Fitting an antibody to a phycobilisome protein

Near the end of a helix in a phycobilisome protein from Bacillaceae sits a glutamate that both chains of our starting antibody reach for. Every structure and outcome here is a prediction, with no binding measurements behind it.

The target, possibly a single domain: MIDIGKKYEEVISRSVKEIFVKYPELDEKFGERGRQKCYEDNVYHFQYLETSAGLGSAKVFTDYALWLNSVLVSRGMSTDHLIDNFRSIITALEAHPEVENGDKFTDHLHQAIYALEESDGTEEVDRPSL

The starting heavy and light variable domains: VH: QVQLQQSGPELVRPGASVKISCKASGYTKYYYGANWVKQRPGQGLEWIGWIILPSGDTKYNEKFKGKATLTVDKSSSTAFMQLSSLTSEDSAVYFCATFGDRKSEYWGQGTTVTVSS VL: DIVMTQAAFSNPVTLGTSASISCRSSKSLLNGDGTNKLYWYLQRPGQSPQLLIYRASNRASGVPDRFSGSGSGTDFALRISRVEAEDVGVYYCGQRFKHPRTFGTGTKLELK

Numbering runs sequentially along each chain. The glutamate is target Glu118, met by heavy Asn35, Trp50 and Phe99 and by light His99 and Arg101. Each mutant is compared with the parent sequence, the best design so far.

Light D33W replaces a CDR-L1 aspartate that only grazes target Val73 and the stretch from Gly76 to Thr79. Once it is made, the predicted interaction is strengthened, and this becomes the parent sequence. The tryptophan lies against target Leu66, Asn69, Val73, Thr79, Leu116, Ser119 and Gly121 and hydrogen bonds to Ser70. A broad ring probably suits this partly greasy patch better than a small charge, though the pose also shifts, rearranging heavy chain contacts.

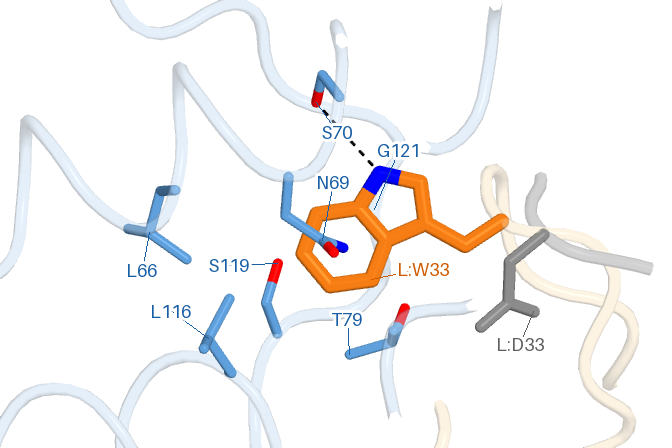
Light D33W among target Leu66, Ser70 and Leu116, with the old binder laid onto the new pose, the old side chain gray, the new one orange and target residues blue. Each close-up shows one of several predicted models, with close polar atoms joined by dashes; the discussion ignores those that don't recur across predictions.

Heavy D101Q changes a CDR-H3 aspartate resting against target Glu117. The mutant is predicted to bind worse and is set aside. Glutamine only brushes target Arg87, a positive neighbor that may prefer the original negative charge.

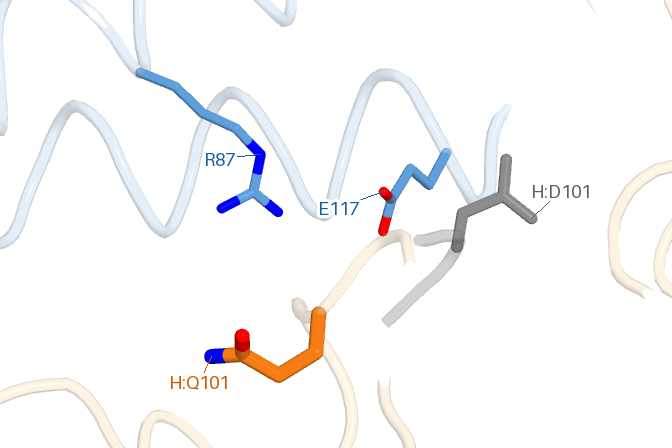
Heavy D101Q with target Arg87 and Glu117, the old binder laid onto the new pose.

Light W33L swaps out the tryptophan spanning target Leu66, Val73 and Leu116. In the model this seems to hurt binding badly, so tryptophan stays. No reliable pose emerges. Leucine is hydrophobic too, but presumably covers too little of the patch, and it cannot hydrogen bond to Ser70.

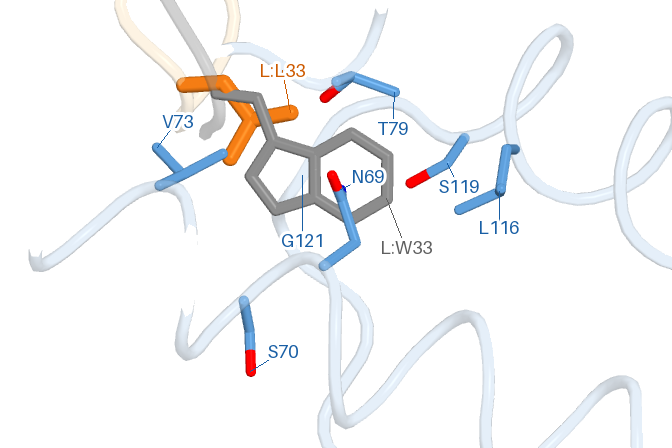
Light W33L with target Ser70, Val73 and Leu116.

Light N31H alters a CDR-L1 asparagine lying against target Asp120. The predicted outcome is a large loss of affinity, and the replacement is dropped. The complex cannot be placed with confidence, perhaps because a ring is too bulky beside this target loop.

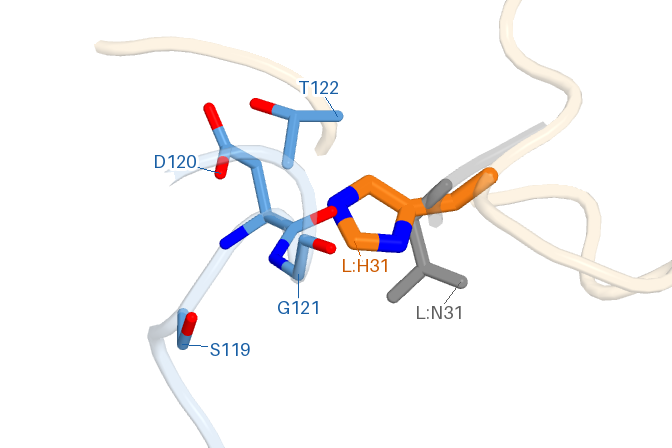
Light N31H laid onto the earlier pose, near target Ser119 and Asp120.

Heavy P54H replaces a CDR-H2 proline touching target Asp107. Compared with the parent sequence, the computed outcome is a wash, so proline stays. Histidine hydrogen bonds to Asp107 and reaches target Gln111, apparently to little effect.

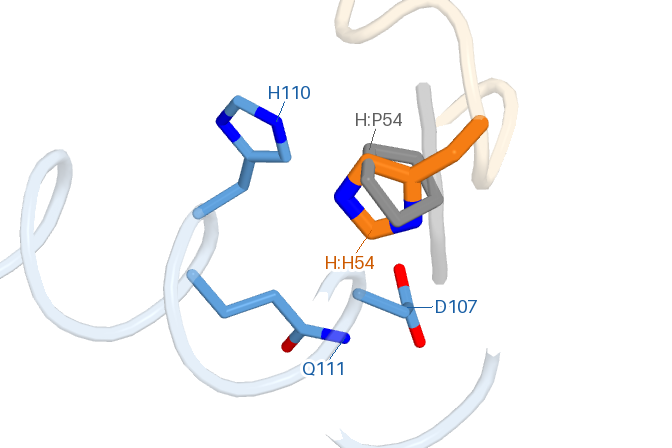
Heavy P54H with target Asp107, His110 and Gln111.

Heavy P54R puts arginine in place of that same proline beside Asp107. It ties on predicted affinity and is not kept. A salt bridge to Asp107 forms, but such pairs may only repay the cost of shedding water.

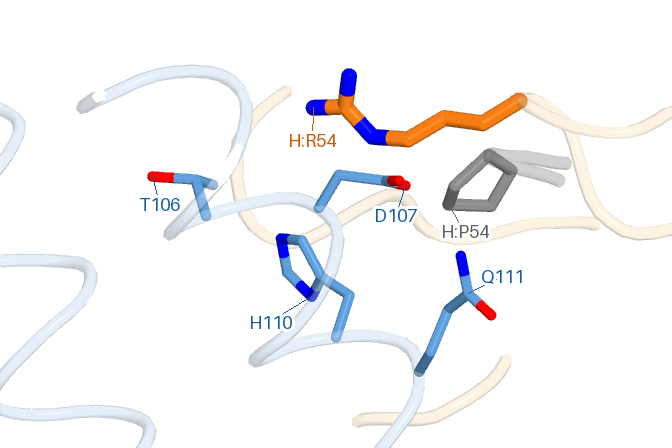
Heavy P54R with target Thr106, Asp107 and Gln111.

Heavy D101K reverses the charge of the aspartate beside target Glu117. With this replacement the modelled interaction is severely undermined, and the parent sequence stands. There is no dependable pose to inspect, but repulsion from target Arg87 would explain why lysine fares worse than glutamine.

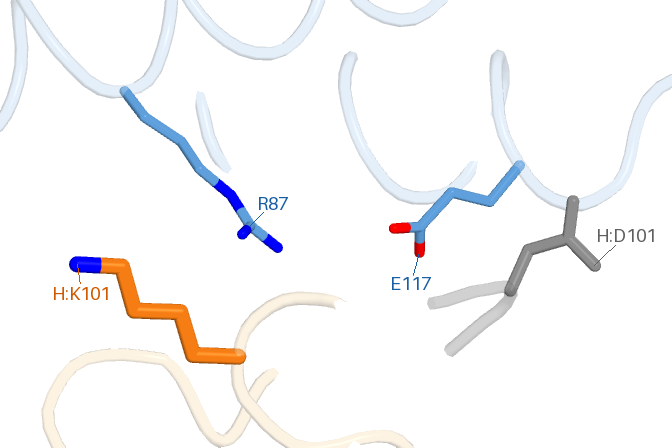
Heavy D101K laid onto the earlier pose, near target Arg87 and Glu117.

Light K37P replaces a CDR-L1 lysine that hydrogen bonds to the backbone of target Glu117. The mutant is expected to bind far worse and is discarded. It yields no convincing complex. Proline cannot donate that bond and may also distort the antibody loop.

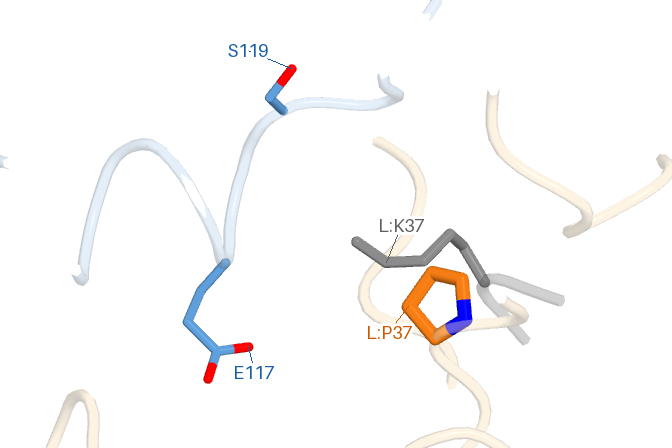
Light K37P with target Glu117 and Ser119.

Light N31R returns to the asparagine against target Asp120. The prediction is that it hurts binding greatly, so asparagine stays. Again the pose is unreliable. Even with an acid nearby, arginine fares as poorly as histidine, suggesting that fit matters more than charge.

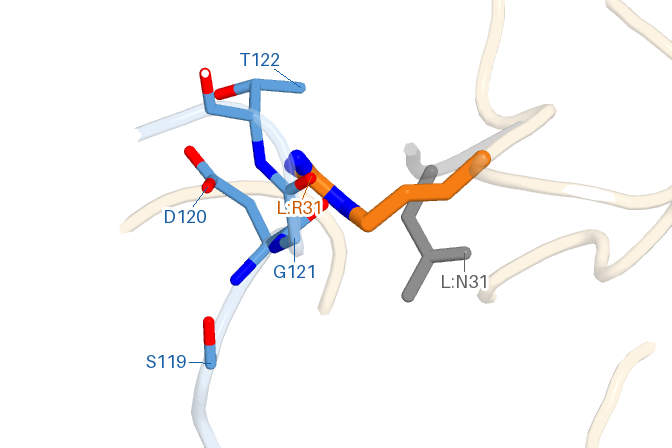
Light N31R laid onto the earlier pose, near target Asp120 and Gly121.

Heavy D101S shortens the aspartate that meets target Glu117. The computed result is a loss of affinity, and it is not adopted. Serine makes only faint contact with target Arg87 and Glu117. Since small, long and positive replacements all lose, the negative charge is probably what counts.

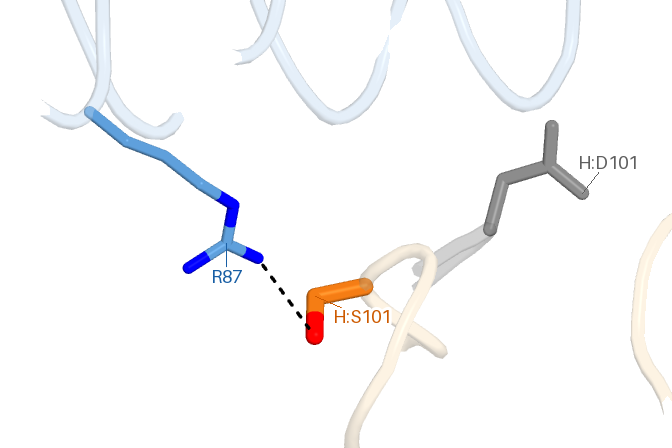
Heavy D101S with target Arg87, the old binder laid onto the new pose.

Light G32D and W33Y come together, changing a glycine whose backbone hydrogen bonds to that of target Asp120, and the tryptophan on the Leu66 patch. The predicted outcome is a heavy loss, and neither is kept. No trustworthy pose results. Aspartate might repel Asp120 and tyrosine might fill the patch poorly, but their effects cannot be separated.

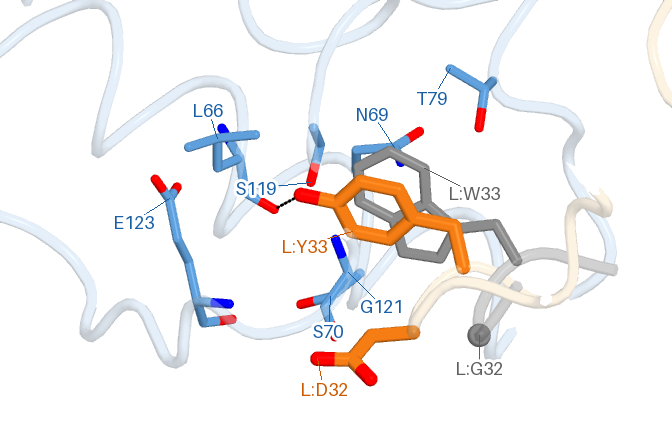
Light G32D and W33Y with target Leu66, Ser70, Gly121 and Glu123.

Heavy D57T changes a CDR-H2 aspartate that scarcely reaches target Gln111. Predicted affinity is about level, so the parent sequence is unchanged. Threonine finds no lasting partner, suggesting a peripheral position. Elsewhere, light Arg55 gains a salt bridge to target Glu117 while light Lys98 loses one to Asp120.

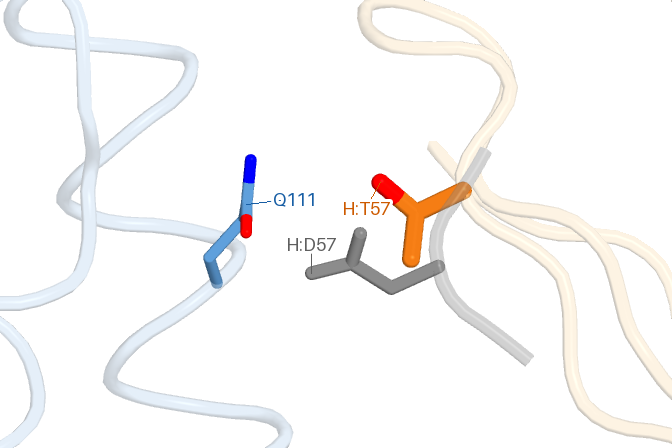
Heavy D57T with target Gln111.

Light H99F replaces a CDR-L3 histidine that hydrogen bonds to target Glu118. The modelled interaction is strengthened, and this mutant becomes the parent sequence. Phenylalanine rests against Glu118 instead, and heavy Tyr32 regains a hydrogen bond to target Asp107. The ring may suit the glutamate's carbon stem, though the contacts do not clearly explain the gain.

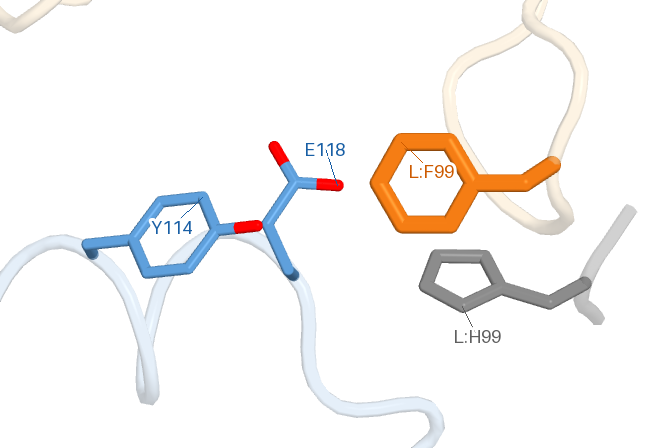
Light H99F with target Tyr114 and Glu118.

Light G32K and R96G change the glycine bonded to the backbone of target Asp120 and a CDR-L3 arginine that just skims Glu118. The pair is predicted to bind better, and both are carried forward. Lysine keeps the backbone bond and adds contact with target Gly121 and Thr122, while Gly96 has no steady partner. Farther off, heavy Lys29 gains a salt bridge to target Asp103. A positive side chain plausibly suits the acidic target loop, but neither replacement can be credited alone.

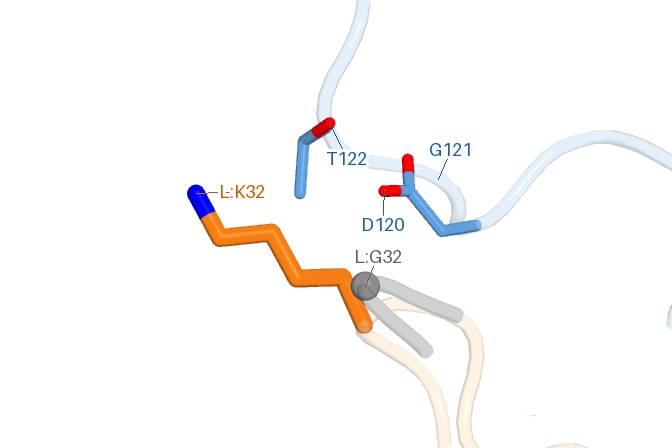
Light G32K with target Asp120, Gly121 and Thr122.

Light N31H is tried in this new background, where the asparagine touches target Asp120 and hydrogen bonds to the backbone of Ser119. In the model it seems to hurt binding badly, and it is rejected. Histidine bonds to Ser119 and touches Gly121, but light Lys32 loses its backbone bond to Asp120, and the salt bridges from heavy Lys29 to target Asp103 and heavy Arg102 to target Glu117 disappear. Despite new contacts elsewhere, a larger residue here appears to unseat the loop.

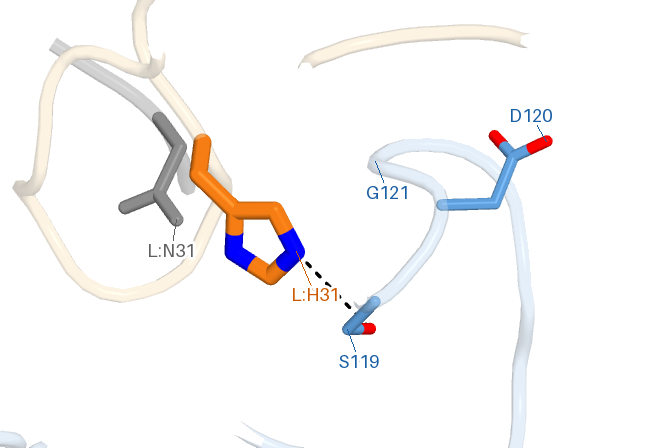
Light N31H with target Ser119, Asp120 and Gly121.

The best design carries light G32K, D33W, R96G and H99F, with the heavy chain untouched. It is predicted to bind far better than the start, with moderate confidence in the modelled interface.

Its sequence: VH: QVQLQQSGPELVRPGASVKISCKASGYTKYYYGANWVKQRPGQGLEWIGWIILPSGDTKYNEKFKGKATLTVDKSSSTAFMQLSSLTSEDSAVYFCATFGDRKSEYWGQGTTVTVSS VL: DIVMTQAAFSNPVTLGTSASISCRSSKSLLNKWGTNKLYWYLQRPGQSPQLLIYRASNRASGVPDRFSGSGSGTDFALRISRVEAEDVGVYYCGQGFKFPRTFGTGTKLELK

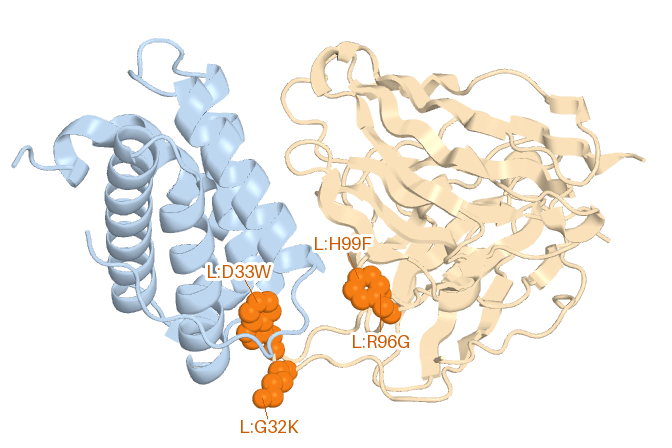
The final complex, with the target pale blue, the binder pale orange and the changed side chains as orange spheres.

The predictions favor a binder anchored by CDR-L1: tryptophan at light 33 on the patch around target Leu66, Val73 and Leu116, compact asparagine at light 31 beside target Ser119 and Asp120, and lysine at light 37 for the backbone of target Glu117. Lysine at light 32 is favored together with glycine at light 96. Phenylalanine is preferred at light 99, though it is not among the final model's main contacts.

Heavy 101 wants an acid, which in the final model forms a salt bridge with target Arg87. Heavy Arg102 and light Arg55 and Arg101, not varied here, pair with target Glu117 and Glu118. The models argue against leucine at light 33, bulk at light 31, proline at light 37 and removing or reversing the negative charge at heavy 101, while the replacements tried at heavy 54 and 57 offer little either way.